# Reading the interface between a nanobody and a Citrobacter LexA family regulator

The starting design is a 118-residue nanobody, modelled against a largely helical surface of a LexA family transcriptional regulator from Citrobacter. All structures and binding outcomes here are computed, not measured.

Target sequence: MTKLTDRQQEVLDMLISWQKQYGFPPTNQELATTLGCRSVNTITGHLRALERKGVITINRGIARGIRINTASTDSEAVELLQALLAGEENARLRAIFYLRERGIRV

Starting nanobody: EVQLVESGGGLVQAGGSLRLSCAASGSTFKDDSRRWYRQAPGKQRELVASISSRGFIFYVDSVKGRFTISRDNAENTLYLQMNSLKPEDTAVYYCKDRPGDDEGTAYWGQGTQVTVSS

Computed backbone of the complex, before any changes:
């Protein structure tokens, strides 16, 4: 199990909540603002730590390039199937993005 | 040292309103945020809303438009106005504060129960 500091966990929790609410990740500035940080550099440091621990992946070539890695592909797939069966808003879109990230044409 | 005391919870009918308070004592706020979390029975604690030391506000989607977070710096108190309450809002509500810099100690209150009957 990867161990996170309390602050790193707070950053991850915000990433998860933001992604769930909007369907896309926040920018570094949005994270800094929401978390009350004085500087985007502070957030960048937390994000690099999360990336080193394998919790997220950062695509530096695009806006909103933060992606939350799941510890288990089966767990994320099951959650998506449950969301589709429950008729949750955005479940179809989330499933499409899930497949495309893995190279599956839909 | 910071002590946080939540209050204002209770039993309310669906569609009703409650106002939660979180009184803080101890050190003053600096470059961090205060947050409301909630934990329903059998579920993990989840973020509800946050307000940064600079006044920037975030809500999770399930409460946006119904809940309002605010703070009173003179009274060192965090508020959560909860309107249009639903049975799904039933949970123990906690405030969390990280006074000091980014790596400072985070403090939690003991929680206040909110129960929404149908």
């Amino acid at each position: 199990m990867t161990k996170l500091t309390d602050r790193q966990q707070e950053v991850l929790d915000m990433l998860i909540s933001w992604q769930k609410q909007y369907g896309f990740p926040p920018t570094n500035q949005e994270l800094a603002t929401t978390l009350g940080c004085r500087s985007v550099n502070t957030i960048t440091g937390h994000l690099r730590a999360l990336e080193r621990k394998g919790v997220i992946t950062i695509n530096r070539g695009i806006a909103r390039g933060i992606r939350i890695n799941t510890a288990s592909t089966d767990s994320e797939a099951v959650e998506l199937l449950q969301a589709l069966l429950a008729g949750e808003e955005n479940a179809r879109l989330r499933a499409i993005f899930y497949l495309r990230e893995r190279g599956i044409r839909v | 040292e910071v002590q946080l005391v939540e209050s204002g919870g209770g039993l309310v009918q669906a569609g009703g309103s409650l106002r939660l308070s979180c009184a803080a004592s101890g050190s003053t706020f600096k470059d961090d945020s205060r947050r409301w979390y909630r934990q329903a029975p059998g579920k993990q604690r989840e973020l509800v809303a946050s307000i940064s030391s600079r006044g920037f506000i975030f809500y999770v989607d399930s409460v946006k438009g119904r809940f309002t977070i605010s703070r009173d710096n003179a009274e060192n108190t965090l508020y959560l106005q909860m309107n249009s309450l639903k049975p799904e809002d039933t949970a123990v509500y906690y405030c969390k504060d990280r006074p000091g810099d980014d790596e400072g100690t985070a403090y939690w209150g003991q929680g206040t129960q909110v129960t929404v009957s149908s």

Numbering runs sequentially along each chain, with no antibody scheme. The binder's Lys96 and Arg98 form salt bridges with target Asp6 and Glu10, and its Arg35 also pairs with Glu10. Binder Asp32 and Asp102 pair with target Arg7, and binder Asp31 with target Arg38. In CDR2, Phe56 rests on target Thr33, while Phe58 lies against target Met14, Trp18, Gln21 and Thr34.

Every substitution is in the binder. Each round starts from the best design so far, the template, and is compared with it.

## Round 1: Asp31Gly and Glu103Gly

Asp31 in CDR1 pairs with target Arg38, while Glu103 in CDR3 only grazes target Arg7 and His46. On this prediction, changing both to glycine would make binding weaker, so the template stands. The variant cannot be placed reliably. Lost charge pairing and floppier loops are both plausible causes.

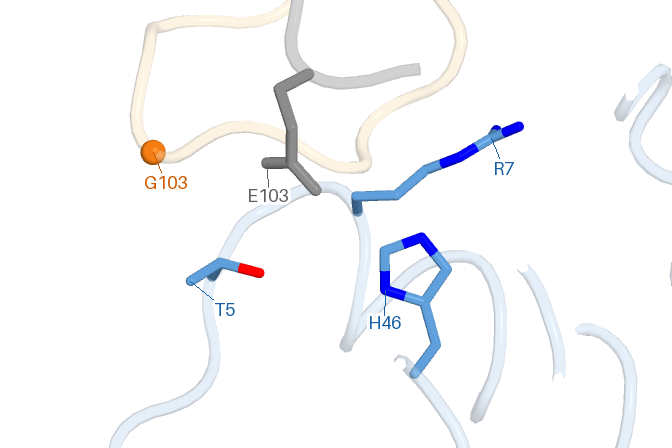
Glu103Gly laid onto the template's pose near target Thr5, Arg7 and His46, with the old residue gray, the new one orange and the target blue. In every panel, a dashed line is a polar contact in that particular model; some don't hold up in repeat predictions, and the text doesn't count them.

## Round 2: Ser52Arg and Asp102Met

Ser52 in CDR2 skims target Thr33, Thr34 and Gly36. Asp102 in CDR3 pairs with target Arg7, touches Thr42 and hydrogen-bonds to His46. The predicted effect of these substitutions is to weaken binding, and neither is kept. No dependable pose emerges to show whether the bulky arginine or the loss of aspartate's polar contacts is responsible.

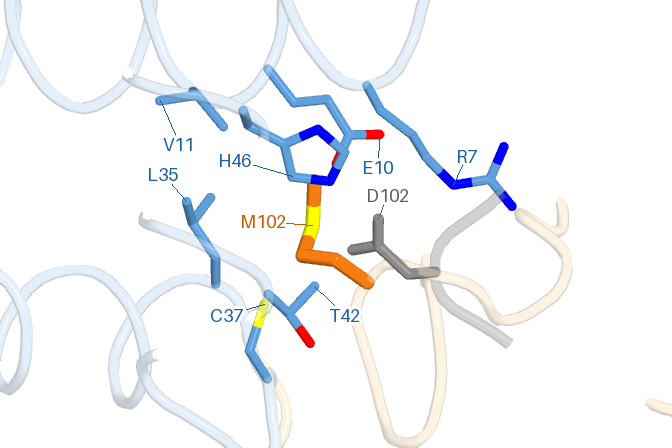
Asp102Met among target residues including Arg7, Val11, Leu35 and His46.

## Round 3: Gly104Asp

Gly104 in CDR3 has no lasting contact with the target. Modelled engagement by the Gly104Asp variant persists about unchanged, and the template stays. The new aspartate brushes target Asp6, while binder Asp102 loses its hold on target Arg7 and Thr42. The contacts do not explain why those losses cost so little.

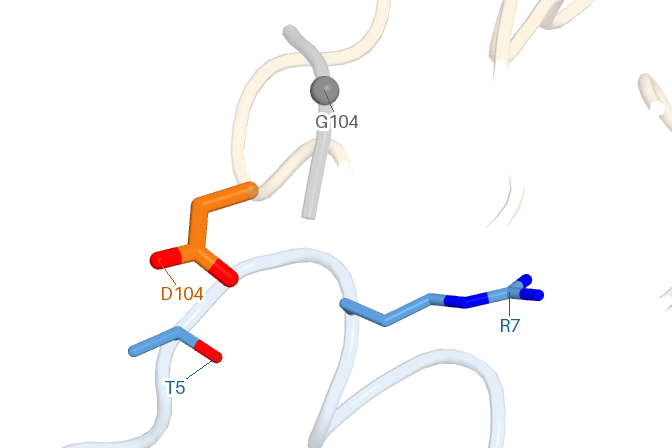
Gly104Asp near target Thr5 and Arg7, with the old binder laid onto the new pose.

## Round 4: Lys96Trp

Lys96 in CDR3 bridges target Asp6 and Glu10 and lies against the latter. Predicted affinity for the Lys96Trp variant goes down, so lysine remains. The variant's placement is uncertain, but a bulky, neutral indole is probably a poor replacement for a positive charge beside two carboxylates.

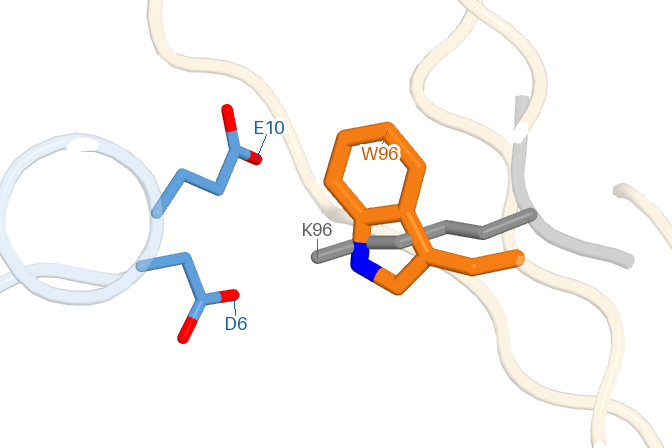
Lys96Trp beside target Asp6 and Glu10.

## Round 5: Phe56Val, Tyr59Gly and Asp102Trp

In CDR2, Phe56 rests on target Thr33 and Tyr59 grazes target Gln21. Asp102 contacts target Arg7, Thr42 and His46. For predicted binding, the combination is highly beneficial, and it becomes the template.

Val56 and Gly59 keep much the same contacts as their predecessors. Trp102 spreads across target Arg7, Glu10, Val11, Leu35, Cys37, Thr42 and His46, and its backbone hydrogen-bonds to Arg7. Elsewhere, binder Glu46 gains a salt bridge with target Lys20, though Asp31 loses its own. Burying the indole in this partly nonpolar site is a likely contributor, but the three substitutions are not tested separately.

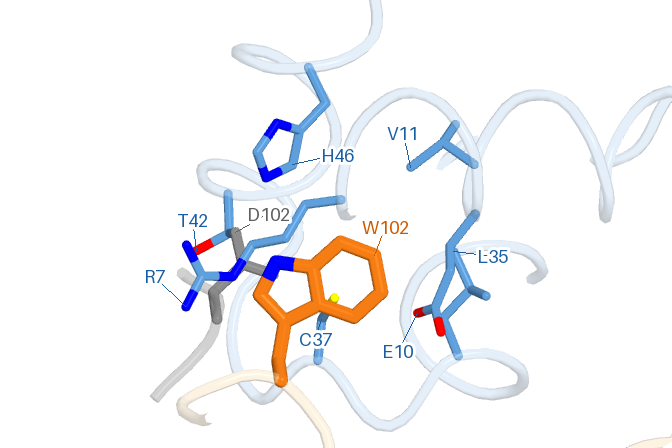
Asp102Trp among target Arg7, Glu10, Val11, Leu35, Cys37, Thr42 and His46.

## Round 6: Gly104Asp

In this template, Gly104 lightly touches target Arg7. With Gly104Asp on the binder, computed affinity increases relative to the template, and the substitution is carried forward.

Asp104 makes no stable contact itself. However, binder Asp31 regains its salt bridge with target Arg38, and binder Ser33 and Gly100 hydrogen-bond to the backbones of target Leu35 and Arg38, respectively. The effect may work through loop shape, which would fit its different outcome in the CDR3 of round 3.

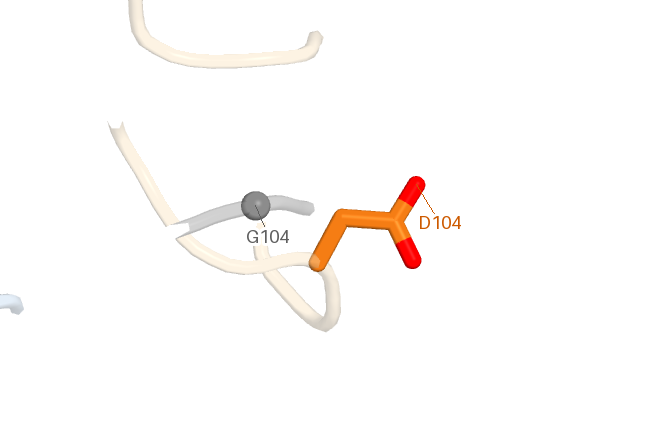
Gly104Asp, with no target residue near enough to be drawn.

## Round 7: Lys30Ser, Lys96Trp and Trp102Asp

Lys30 in CDR1 has no regular target partner, Lys96 bridges target Asp6 and Glu10, and Trp102 covers the site around target Val11. On this prediction, the three substitutions would make binding weaker, and none is kept.

The binder shifts. Trp96 leans on target Glu10 without the salt bridges, and Asp102 makes no sustained contact. Losing both charge pairing and nonpolar burial probably explains the decline.

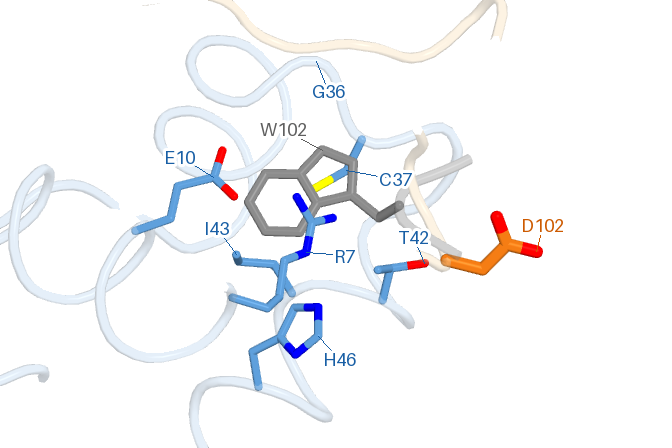
Trp102Asp with target residues including Arg7, Glu10, Cys37 and His46.

## Round 8: Asp31Gly, Phe58Leu and Arg98Leu

Asp31 pairs with target Arg38, and Arg98 with target Asp6 and Glu10. Phe58 sits against target Met14, Ser17, Trp18, Gln21, Tyr22 and Thr34. What this set does to modelled binding is weaken it sharply, so the template holds. There is no trustworthy pose, and the loss could come from either missing charge, the missing aromatic ring or all of them.

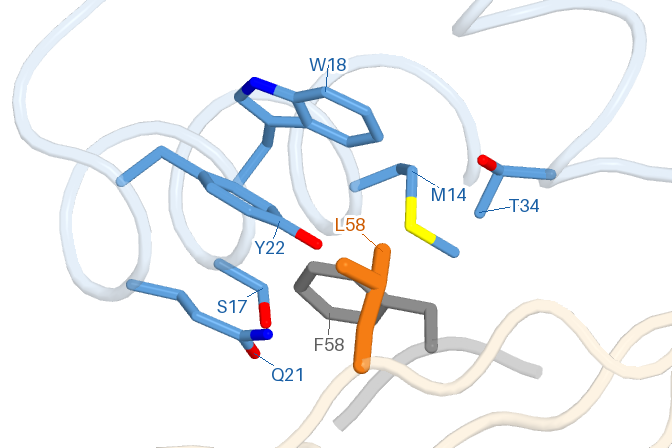
Phe58Leu beside target Met14, Ser17, Trp18, Gln21, Tyr22 and Thr34.

## Round 9: Asp101Tyr

Asp101 in CDR3 makes only glancing contact with target Arg38. Predicted engagement by the Asp101Tyr variant wanes greatly, and aspartate stays. The variant has no reliable placement, and so faint a contact does not explain the drop. A small acidic residue may suit the loop's shape or the nearby positive charge.

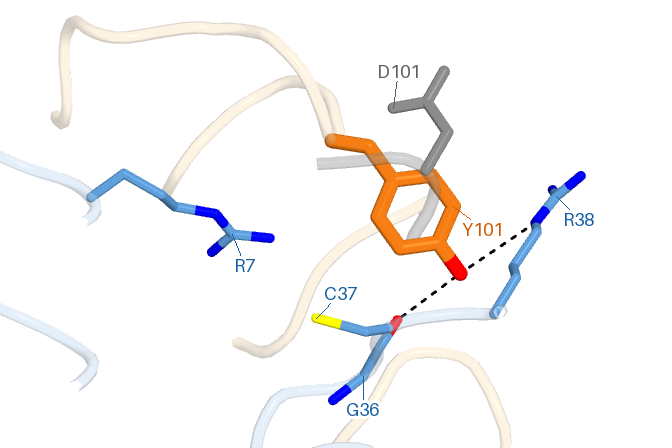
Asp101Tyr near target Arg7, Gly36, Cys37 and Arg38.

## Round 10: Ser33Asp, Arg35Lys and Ser50Thr

In CDR1, Ser33 and Arg35 hydrogen-bond to the backbone of target Leu35, and Arg35 also pairs with target Glu10. Ser50 in CDR2 skims target Met14 and Thr34. Predicted affinity for this variant goes down steeply, and it is dropped. With the pose unresolved, one possibility is that Asp33 puts a negative charge beside a backbone carbonyl, where serine could donate a hydrogen bond.

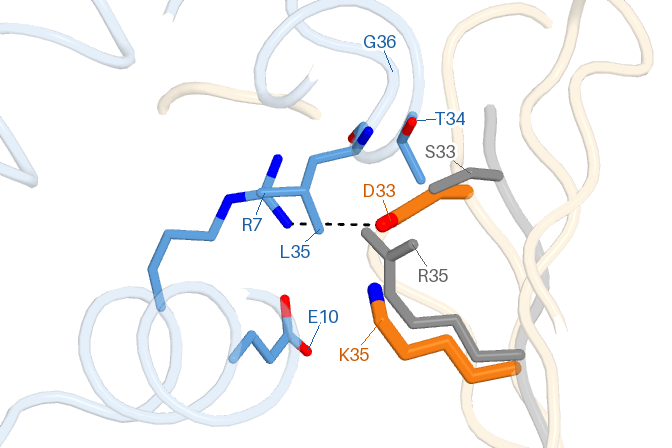
Arg35Lys and Ser33Asp near target Arg7, Glu10, Thr34, Leu35 and Gly36.

## Round 11: Phe58Met and Trp102Glu

Phe58 covers the patch around target Trp18, and Trp102 the site around target Val11. For computed binding, replacing them is very harmful, so both remain.

In a shifted pose, Met58 keeps most of the ring's partners but misses target Tyr22, while Glu102 finds no steady partner. As in round 7, an acid at 102 appears unable to stand in for the indole, although methionine may share the blame.

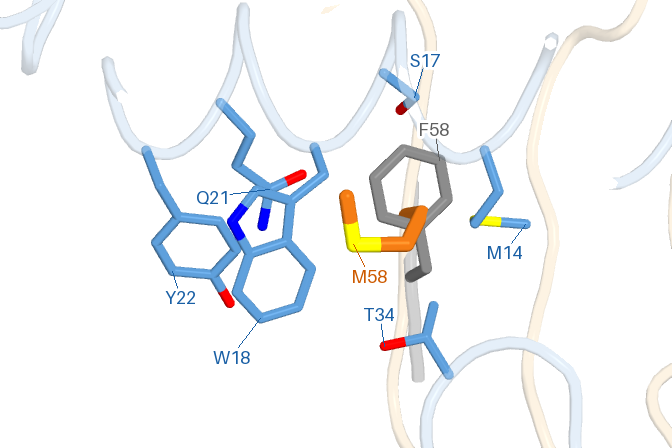
Phe58Met with target Met14, Ser17, Trp18, Gln21, Tyr22 and Thr34.

## Round 12: Arg35Leu

Binder Arg35 pairs with target Glu10, lies against target Leu35 and bonds to its backbone. With Arg35Leu on the binder, predicted affinity roughly matches that of the template, which is retained.

The new leucine hardly reaches target Glu10. Binder Arg98 picks up the backbone bond and gives up its bridge to target Asp6, and binder Tyr37 gains a hydrogen bond to target Asp13. Such compensation may be why a well-connected arginine proves replaceable.

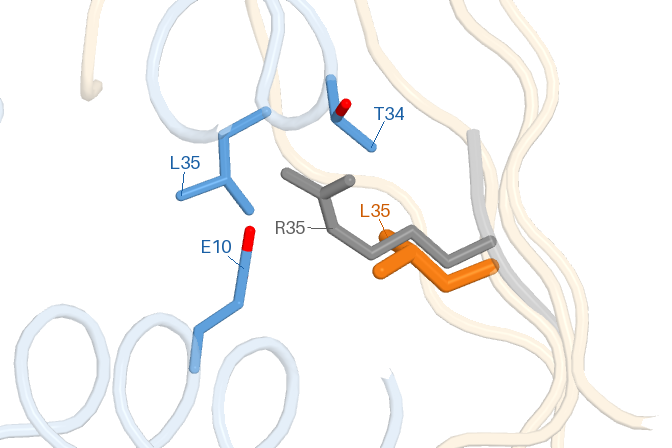
Binder Arg35Leu beside target Glu10, Thr34 and Leu35.

## Round 13: Val56Phe

Val56 rests on target Thr33. On this prediction, Val56Phe would make binding much weaker, so valine stays.

The ring touches target Thr34 as well as Thr33, but binder Gly100 loses its backbone bond to target Arg38, and Trp102 comes off target Glu10. The binder may be seated a little differently, though these changes hardly account for so large a loss.

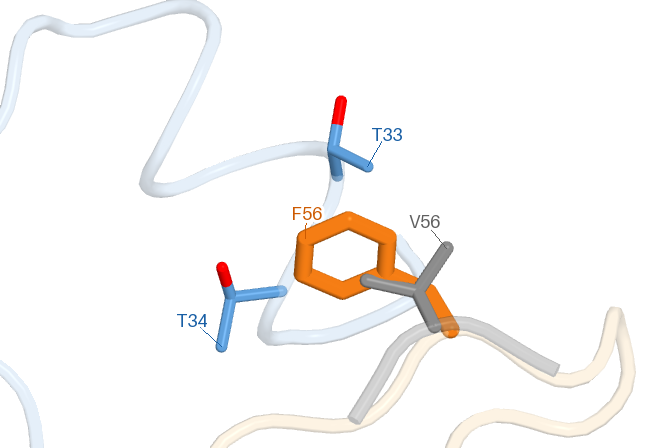
Val56Phe against target Thr33 and Thr34.

## Round 14: Lys96Trp

Lys96 still bridges target Asp6 and Glu10, now with Trp102 in the same loop. The expected effect of Lys96Trp is to weaken binding severely, and it is discarded. No convincing pose is found. Together with round 4, this suggests that the charge pairing matters in both backgrounds, or that tryptophan fits poorly here.

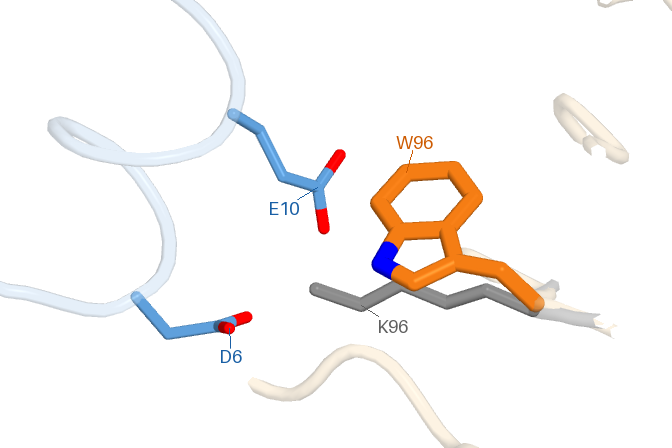
Lys96Trp laid onto the template's pose beside target Asp6 and Glu10.

## Round 15: Arg35Tyr and Phe58Thr

Arg35 holds target Glu10 and Leu35, and Phe58 spans the patch around target Trp18. Modelled engagement by this variant wanes sharply, leaving the template in place.

Tyr35 touches target Glu10 but cannot form a salt bridge. Thr58 keeps target Met14, Trp18 and Thr34 and loses Ser17, Gln21 and Tyr22. Since position 35 tolerates leucine, the smaller footprint at 58 is a reasonable suspect, though tyrosine could carry its own cost.

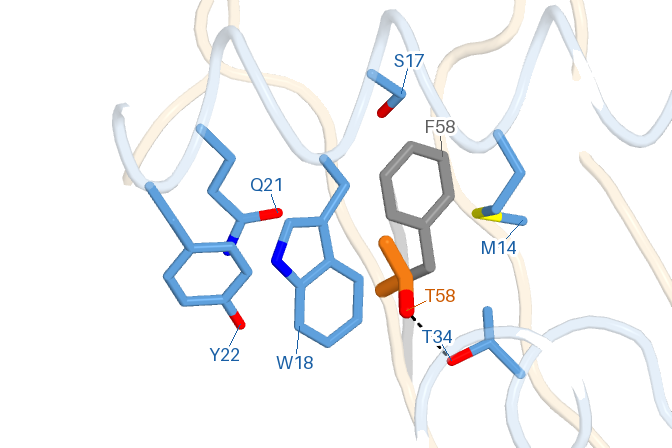
Phe58Thr near target Met14, Ser17, Trp18, Gln21, Tyr22 and Thr34.

## Round 16: Val56Tyr and Glu103Ser

Val56 touches target Thr33, and Glu103 now forms a salt bridge with target Arg7. Predicted affinity for the double variant goes up, and it becomes the template.

Tyr56 lies on target Thr33 and Thr34, while Ser103 only brushes target Arg7. Binder Arg35 and Asp101 gain hydrogen bonds to the backbones of target Thr34 and Arg38, respectively, as Asp31 and Gly100 lose their bonds to Arg38. Phenylalanine reaches the same threonines and fares badly, so ring packing alone seems insufficient. The gain could come from the tyrosine hydroxyl, Ser103 or both.

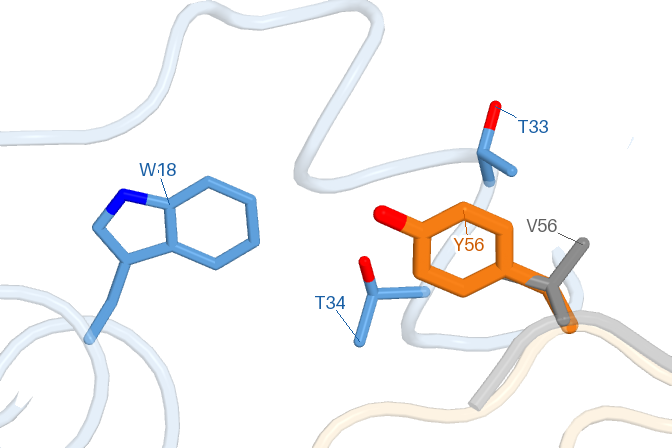
Val56Tyr beside target Trp18, Thr33 and Thr34.

## Round 17: Arg35Thr, Trp102Tyr and Asp104Tyr

Arg35 contacts target Glu10, Thr34 and Leu35. Trp102 fills its site, now reaching target Ile43, and Asp104 pairs with target Arg7. For predicted binding, these substitutions are very harmful, and none goes forward.

Thr35 and Tyr104 have no persistent contacts, and Tyr102 rests only on target Thr42. An aromatic ring at 102 may not be enough in itself, but the simultaneous loss of salt bridges clouds that reading.

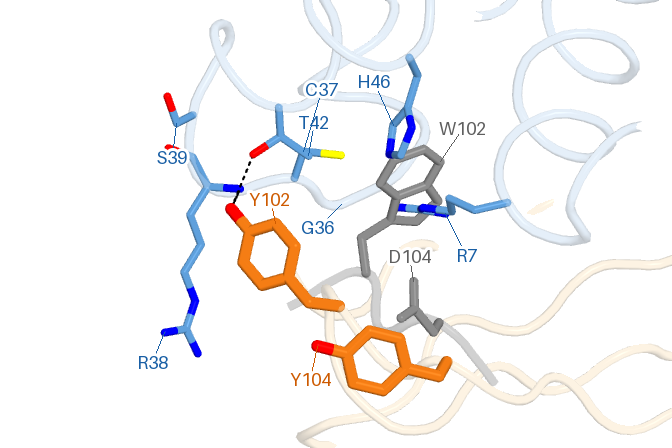
Trp102Tyr and Asp104Tyr with target residues including Arg7, Arg38, Thr42 and His46.

## Round 18: Arg34Asn

Arg34 in CDR1 makes no consistent contact with the target. With Arg34Asn on the binder, computed affinity increases relative to the template, and the substitution is kept.

Asn34 has no steady partner either. Binder Lys96 and Trp102 regain packing against target Glu10, and Trp102 trades a hydrogen bond to Glu10 for one to target His46 while leaving Thr42. The benefit is presumably indirect, and the contacts do not reveal its origin.

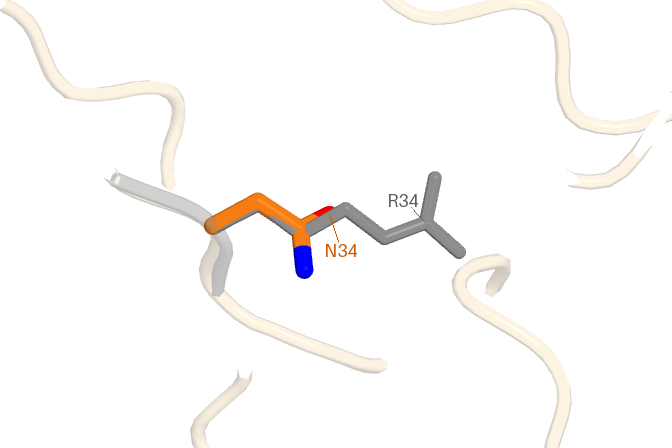
Arg34Asn with the old binder laid onto the new pose and no target residue close enough to draw.

## What this target wants from a binder

The best design overall is the round 18 variant, which carries Arg34Asn, Phe56Tyr, Tyr59Gly, Asp102Trp, Glu103Ser and Gly104Asp. It is predicted to bind far better than the start, with a confidently modelled interface.

Final nanobody: EVQLVESGGGLVQAGGSLRLSCAASGSTFKDDSNRWYRQAPGKQRELVASISSRGYIFGVDSVKGRFTISRDNAENTLYLQMNSLKPEDTAVYYCKDRPGDWSDTAYWGQGTQVTVSS

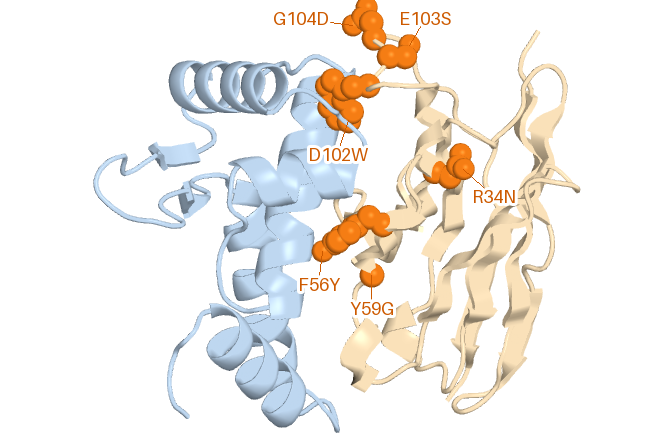
The whole final complex, with the target pale blue, the binder pale orange and the side chains that differ from the start as orange spheres.

The predictions favor two large aromatic anchors on the binder: Phe58 on the patch around target Met14, Trp18 and Tyr22, and Trp102 among target Val11, Leu35, Cys37, Ile43 and His46. Every variant that replaces either fares worse, though always alongside other substitutions.

They also favor matched charges, with binder Lys96 and Arg98 facing target Asp6 and Glu10, Asp101 beside target Arg38, and Asp104 beside target Arg7. Single substitutions support Lys96 and Asp101, while the benefit of Asp104 depends on its background. Binder Ser33 and Arg35 add hydrogen bonds to the target backbone, although leucine is tolerated at 35. Framework residues Tyr37, Glu46, Leu47, Asp61 and Ser62 extend the interface along the target helix from Asp13 to Gln21.

At the margins, the predictions prefer asparagine to arginine at binder position 34, and Tyr56 together with Ser103. They argue against tryptophan at 96, tyrosine at 101, phenylalanine in place of valine at 56, and combinations that shrink either anchor or put an acid at 102.